# Tuning a minibinder against a DUF6892 domain protein

The target is a DUF6892 domain-containing protein from Micromonosporaceae: MTIVFADRGLHLGVLNALLDNDVVTEEDLTAIIESTGPDGPDDGYPGPGPRLAASLDLLHAVPVPSAAAAGITELDFDGGNDIYMLVEQALDIDTGGESDDYNVSSLEGIQALSGLESLDLDGHGYHPAPLDLTPLTGHPNLSKLFLTGDCTGAEALESLPALRDLDVSLAQLDDPDVLDRLEARGVKVHR

The starting design is an 89-residue minibinder: GRLLKHMPANGFPFREINRIVRSLGLDPHELMISLWEVKRRYKKLKKKASPEEIKRYVREAFEEIIKEVSHPIVREVLEEVRDRILESI

The target site is rich in acidic residues and glycines. The binder's opening loop and first helix lie along target loops carrying Asp76, Asp78, Gly80, Glu98 and Asp122. Its second helix sets Trp36 against target Met85 and presents basic side chains to target Asp20, Asp22 and Glu26. Nothing here is measured experimentally: all structures and binding effects are computed predictions.

Each variant is built on, and compared with, the best design so far, called the incumbent. Mutations always refer to the binder.

## The opening loop and the second helix

The p.Asn10Lys variant shows poorer predicted binding. In the binder's opening loop, Asn10 hydrogen-bonds to target Asp76 and Asn81. Lysine instead forms salt bridges with target Asp20 and Asp76, giving up the Asn81 bond. Complementary charge apparently does not repay the loss of a short, well-placed polar group, and the starting design remains the incumbent.

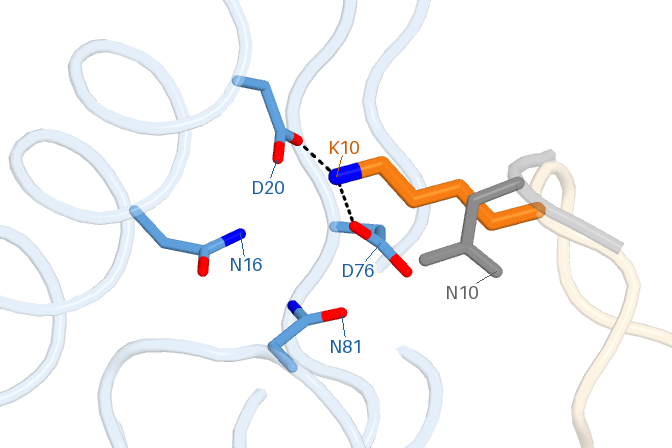
The p.Asn10Lys site, with the old side chain in gray, the new one in orange, and target Asn16, Asp20, Asp76 and Asn81 in blue. Here and below, any dashes link polar atoms that lie close in one sampled model; some don't hold up in repeat predictions, and the text doesn't count them.

The p.Arg40Phe form of the binder is predicted to grip the target far less tightly. Arg40, on the second helix, makes a salt bridge with target Glu26, and with phenylalanine there the binder cannot be placed reliably. An aromatic ring offers a carboxylate no countercharge, which probably explains the loss. Arg40 stays.

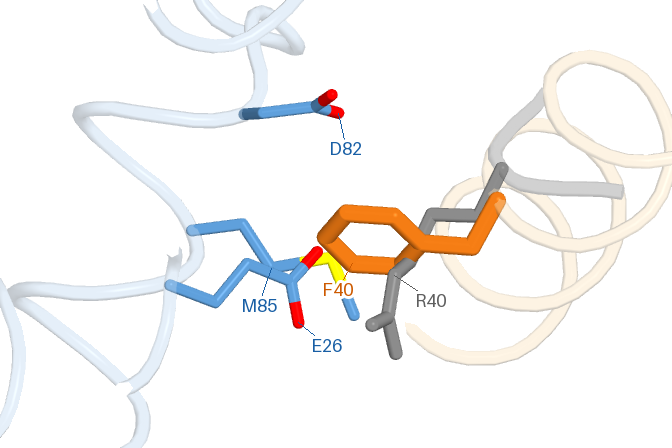
The p.Arg40Phe mutation beside target Glu26, Asp82 and Met85.

Incorporating p.Phe14Gly/p.Lys39Tyr is expected to reduce affinity sharply. Binder Phe14 rests on target Asp78 and Gly80 and bonds to Asp78 through its backbone, while binder Lys39 hydrogen-bonds to target Asn81 and the Gly80 backbone. The variant yields no dependable complex and is dropped. Glycine removes the ring and may loosen the first helix, and tyrosine may crowd a polar spot, so either could be responsible.

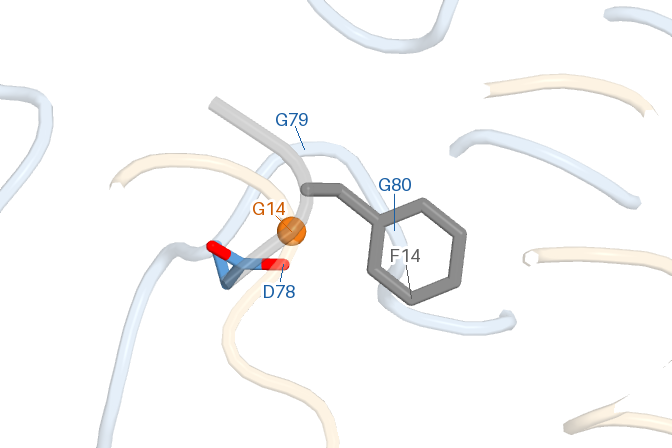
The p.Phe14Gly mutation beside target Asp78, Gly79 and Gly80.

The binder next receives p.Lys5Leu/p.Asn10Lys/p.Lys39Gln, and the predicted outcome for binding is an improvement. Binder Gln39 keeps the bond to the target Gly80 backbone and exchanges target Asn81 for Asp82. Binder Lys10 now lies against target Asp20 and Glu74, position 5 makes no lasting contact either way, and binder Arg15 gains a salt bridge with target Asp122.

Since Lys10 alone is unfavorable, the shorter, neutral Gln39 is a plausible source of the gain, though no variant isolates it. All three mutations enter the new incumbent.

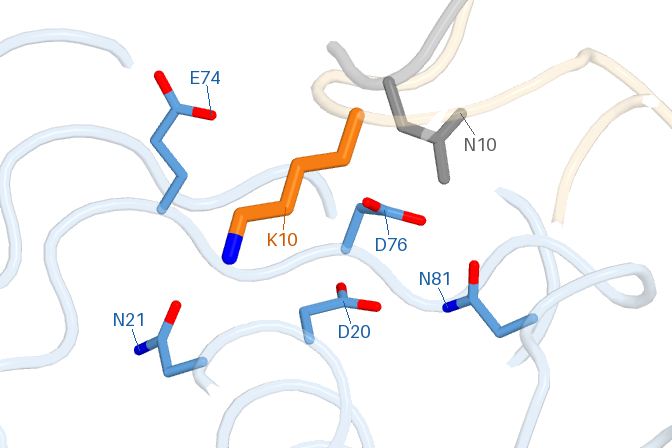
The p.Asn10Lys mutation among target Asp20, Asn21, Glu74, Asp76 and Asn81.

## The first helix and the loop leading into it

The p.Met7Leu/p.Phe14Ile/p.Arg22Leu variant shows much poorer modelled binding. In the incumbent, Met7 only grazes target Asp120 and Arg22 only grazes target Thr95, whereas Phe14 sits directly on target Gly80. No trustworthy arrangement emerges after the change. Beta-branched isoleucine may cover exposed glycine backbone less well than a flat ring, but the other mutations could contribute. None is kept.

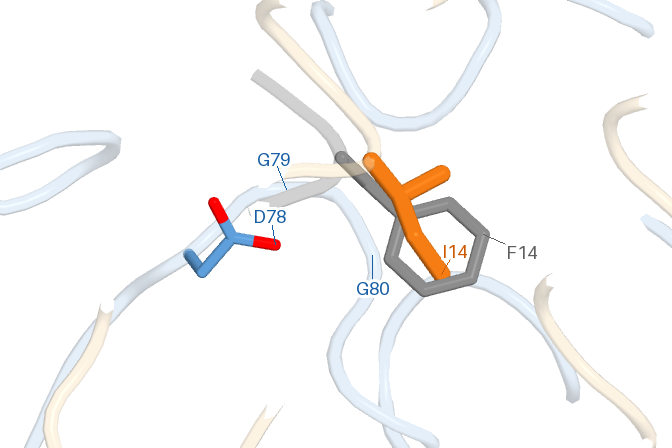
The p.Phe14Ile mutation next to target Asp78, Gly79 and Gly80.

The p.Met7Tyr/p.Pro8Val/p.Phe14Leu form is computed to hold the target far more loosely. Besides removing the ring from target Gly80, it enlarges binder residue 7 and replaces binder Pro8, which leans on target Asp78 and probably stiffens its own loop. The resulting complex is too uncertain to show new contacts, and the incumbent stands.

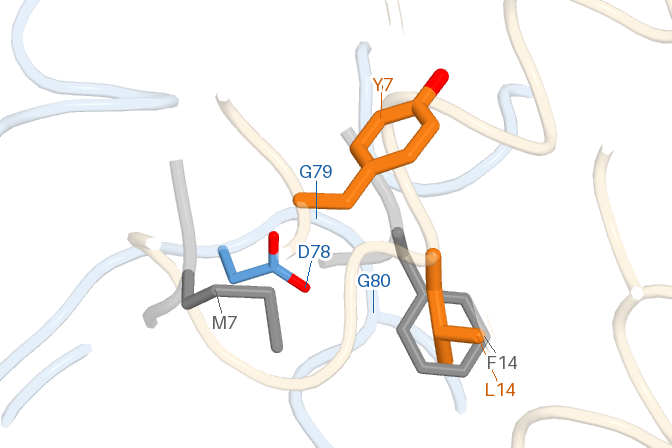
The p.Phe14Leu and p.Met7Tyr mutations with target Asp78, Gly79 and Gly80.

Incorporating p.Glu16Ala/p.Asn18Met is predicted to boost affinity. Binder Glu16 holds a negative charge near target Asp122, and alanine removes it. Binder Asn18 brushes target Thr95, Gly96 and Glu98, whereas Met18 has no persistent partner on the target. Meanwhile, binder Met32 settles onto target Met85 and Gly96. Either relief of repulsion or an indirect improvement in packing could account for the gain. This variant becomes the incumbent.

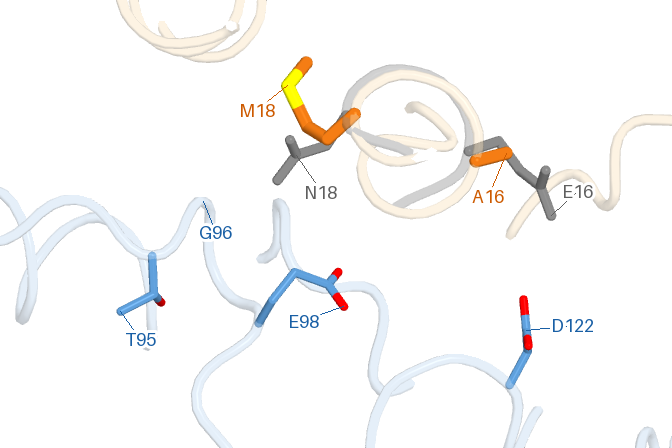
The p.Asn18Met and p.Glu16Ala mutations with target Thr95, Gly96, Glu98 and Asp122.

A single change is made, p.Phe12Leu, and the computed result is a decline in binding. Both side chains merely skim target Asp78 from the binder's loop, so the contacts do not explain the difference. Phe12 is retained.

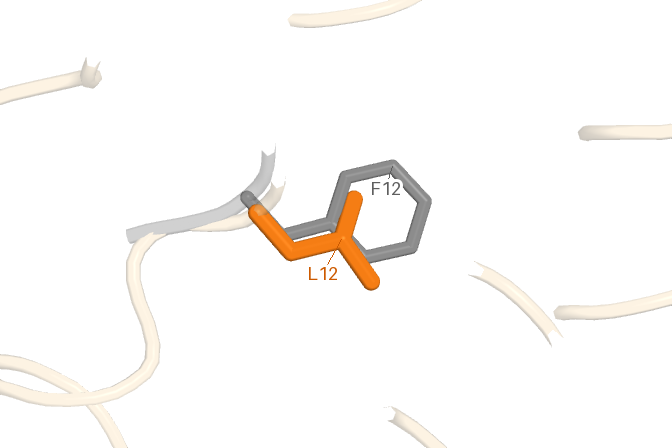
The p.Phe12Leu mutation, with no target residue near enough to be drawn.

The p.Met18Asn/p.Glu63Ser variant shows weaker predicted binding. The restored Asn18 lightly touches target Gly96 and Glu98, and binder Met32 loses its hold on target Met85 and Gly96. Position 63, on the binder's third helix, has no stable contact before or after. The incumbent is unchanged.

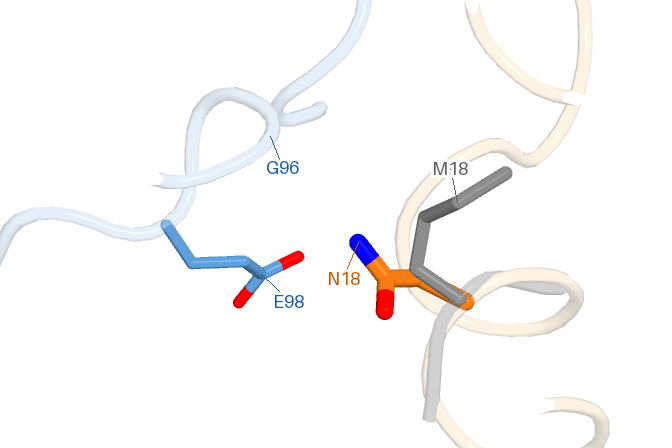
The p.Met18Asn mutation near target Gly96 and Glu98.

With p.Met18Asn alone, the binder is expected to grip far less tightly. Asn18 presses against target Glu98, the Met32 contacts vanish again, and binder Trp36 parts from target Leu86. This isolates position 18: methionine seems to help indirectly, perhaps by seating the second helix on the target's hydrophobic patch. The contacts do not establish why the loss is milder alongside p.Glu63Ser. Met18 stays.

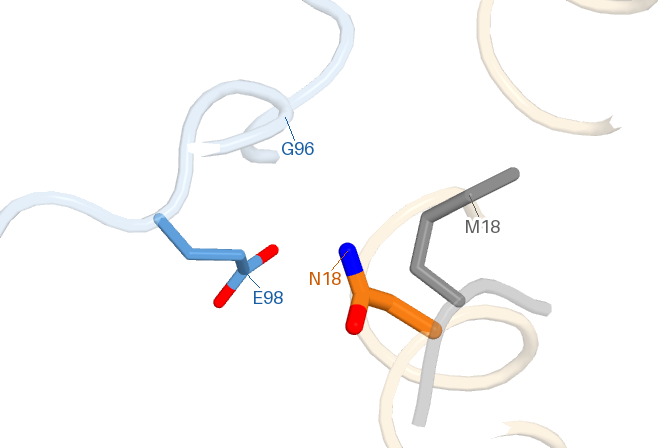
The lone p.Met18Asn mutation with target Gly96 and Glu98.

Incorporating p.Leu3Phe/p.Ala16Glu/p.Glu63Ser leaves predicted affinity about the same. Binder positions 3 and 63 make no regular contact, Glu16 again lies near the like charge of target Asp122, and binder Gln39 picks up a hydrogen bond to target Asp82. Unless the other changes compensate, the repulsion costs little, which points to Met18 as the main source of the earlier gain. The incumbent keeps its place.

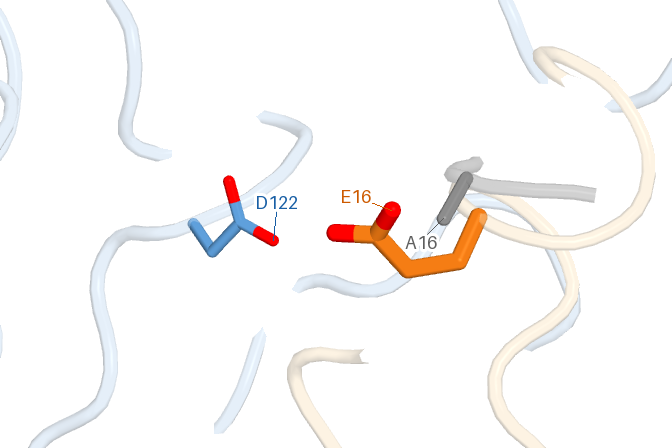
The p.Ala16Glu mutation near target Asp122.

The binder is changed by p.Pro8Glu/p.Phe12Met/p.Phe14Leu, and modelled binding declines steeply. Positions 8 and 12 lose touch with target Asp78, and Leu14 lies on target Gly80 and Met85 without the backbone bond to Asp78. The binder shifts, so that its His6 leaves target Asp120 and Phe146 and bonds to Asp122.

New salt bridges from binder Arg2 to target Asp122 and from binder Lys10 to target Asp76 do not rescue the variant, which is discarded. Trading a rigid proline for an acid beside acidic target residues may add to the cost of losing both rings.

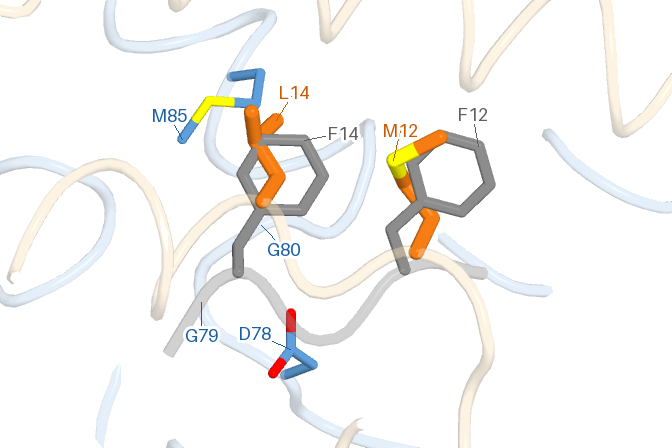
The p.Phe14Leu and p.Phe12Met mutations with target Asp78, Gly79, Gly80 and Met85.

## The acidic patches around target Glu98, Asp20 and Asp76

The p.Ala9Gln/p.Arg15Met variant shows poorer computed binding. Binder Arg15 forms a salt bridge with target Glu98, bonds to the target Gly123 backbone, and uses its own backbone to bond to target Asp78. Methionine occupies the same area without these polar links, a likely reason for the decline. Binder Gln9 only brushes target Glu74, Ser118 and Lys144, whereas alanine sits against Glu74. Binder Arg22 takes up a salt bridge with Glu98, but the incumbent prevails.

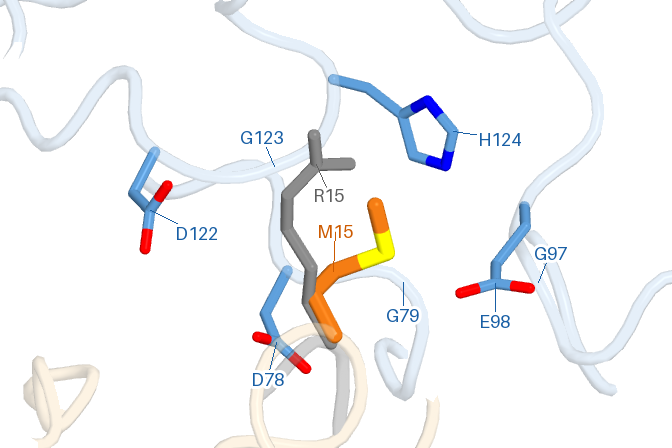
The p.Arg15Met mutation among target Asp78, Gly79, Glu98, Asp122 and Gly123.

The p.Arg15Asn/p.Lys47Trp form has a much weaker predicted grip. Asn15 bonds to the target Gly79 backbone but lacks the charge to pair with target Glu98. Trp47 gives up lysine's salt bridge with target Asp22 and its bond to the target Asp20 backbone, scarcely reaching the surface. The binder moves, pulling His6 off target Asp120 and Pro8 off target Asp78. Losing positive charge on both helices probably unseats it, and neither mutation is carried forward.

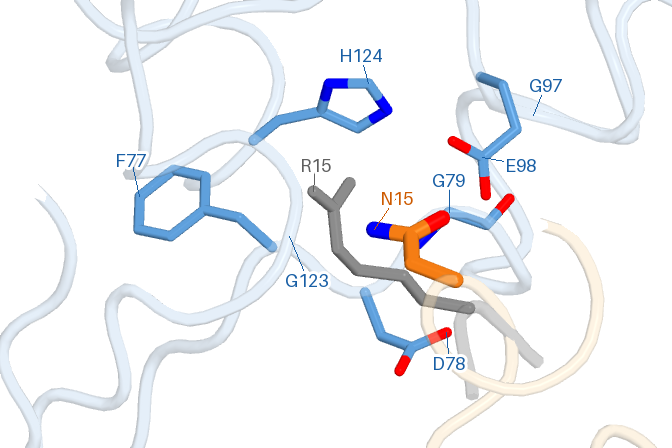
The p.Arg15Asn mutation among target Phe77, Asp78, Gly79, Glu98 and Gly123.

Incorporating p.Lys10Gln/p.Lys43Tyr is predicted to reduce affinity greatly. In the incumbent both lysines form salt bridges with target Asp20, and Lys10 also bonds to the target Glu74 backbone. The variant has no credible bound structure and is set aside. Leaving Asp20 without either partner may be the cause, as may the bulk of tyrosine.

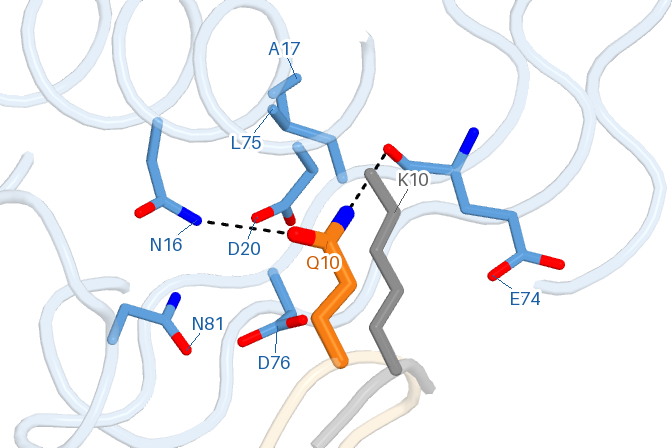
The p.Lys10Gln mutation near target Asp20, Glu74, Asp76 and Asn81.

The change p.Lys10Thr is made, and predicted binding improves. Threonine gives up the salt bridge with target Asp20 but stays against target Glu74, and it hydrogen-bonds to target Asp76 through both side chain and backbone. Its neighbors follow: binder Pro8 meets Asp76, and the backbone of binder Ala9 bonds to target Asp76 and Asp120. A short polar residue seems to let the loop lie closer, consistent with asparagine's earlier advantage over lysine. Thr10 is adopted.

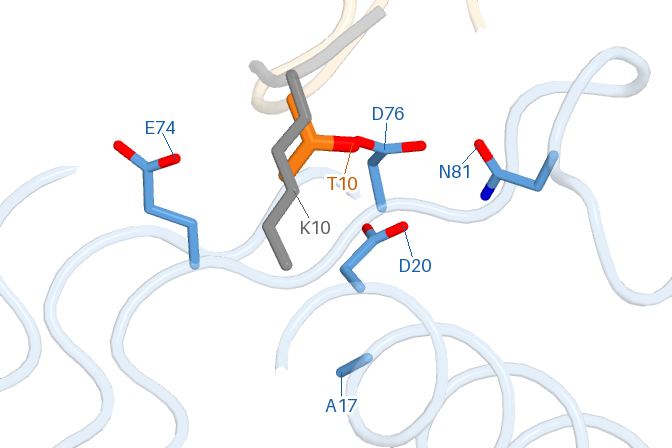
The p.Lys10Thr mutation near target Ala17, Asp20, Glu74, Asp76 and Asn81.

## The interface as a whole

The best design carries p.Lys5Leu/p.Asn10Thr/p.Glu16Ala/p.Asn18Met/p.Lys39Gln and is predicted to bind far better than the start, with a confidently modelled interface.

Its sequence is: GRLLLHMPATGFPFRAIMRIVRSLGLDPHELMISLWEVQRRYKKLKKKASPEEIKRYVREAFEEIIKEVSHPIVREVLEEVRDRILESI

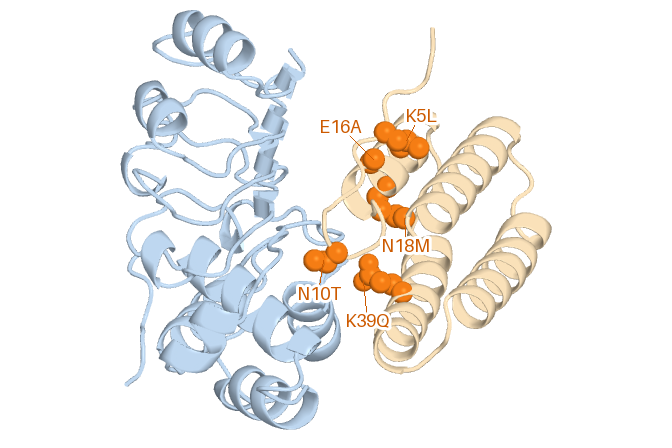
The final complex, with the target in pale blue, the binder in pale orange, and side chains that differ from the start as orange spheres.

The predictions favor a binder loop that follows target Asp76, Asp78 and Asp120 closely, using a hydrogen-bonding His6, a rigid Pro8, a small Ala9 and a short polar residue at position 10. On the first helix, they favor Arg15 reaching target Glu98 and Asp122, and a flat ring at position 14 over target Gly80, although Phe14 is only ever replaced alongside other mutations.

On the second helix, the favored design lays hydrophobic Met32 and Trp36 over target Met85, with Gln39 bonding to the target Gly80 backbone and His29 to target Asp94. Binder Arg40, Lys43 and Lys47 pair with target Glu26, Asp20 and Asp22, respectively.

The predictions argue against swapping those basic residues for aromatics, and against assuming that extra positive charge always helps on an acidic surface. They also favor keeping binder Phe12 and Met18, which hardly touch the target but whose tested replacements each lower predicted affinity.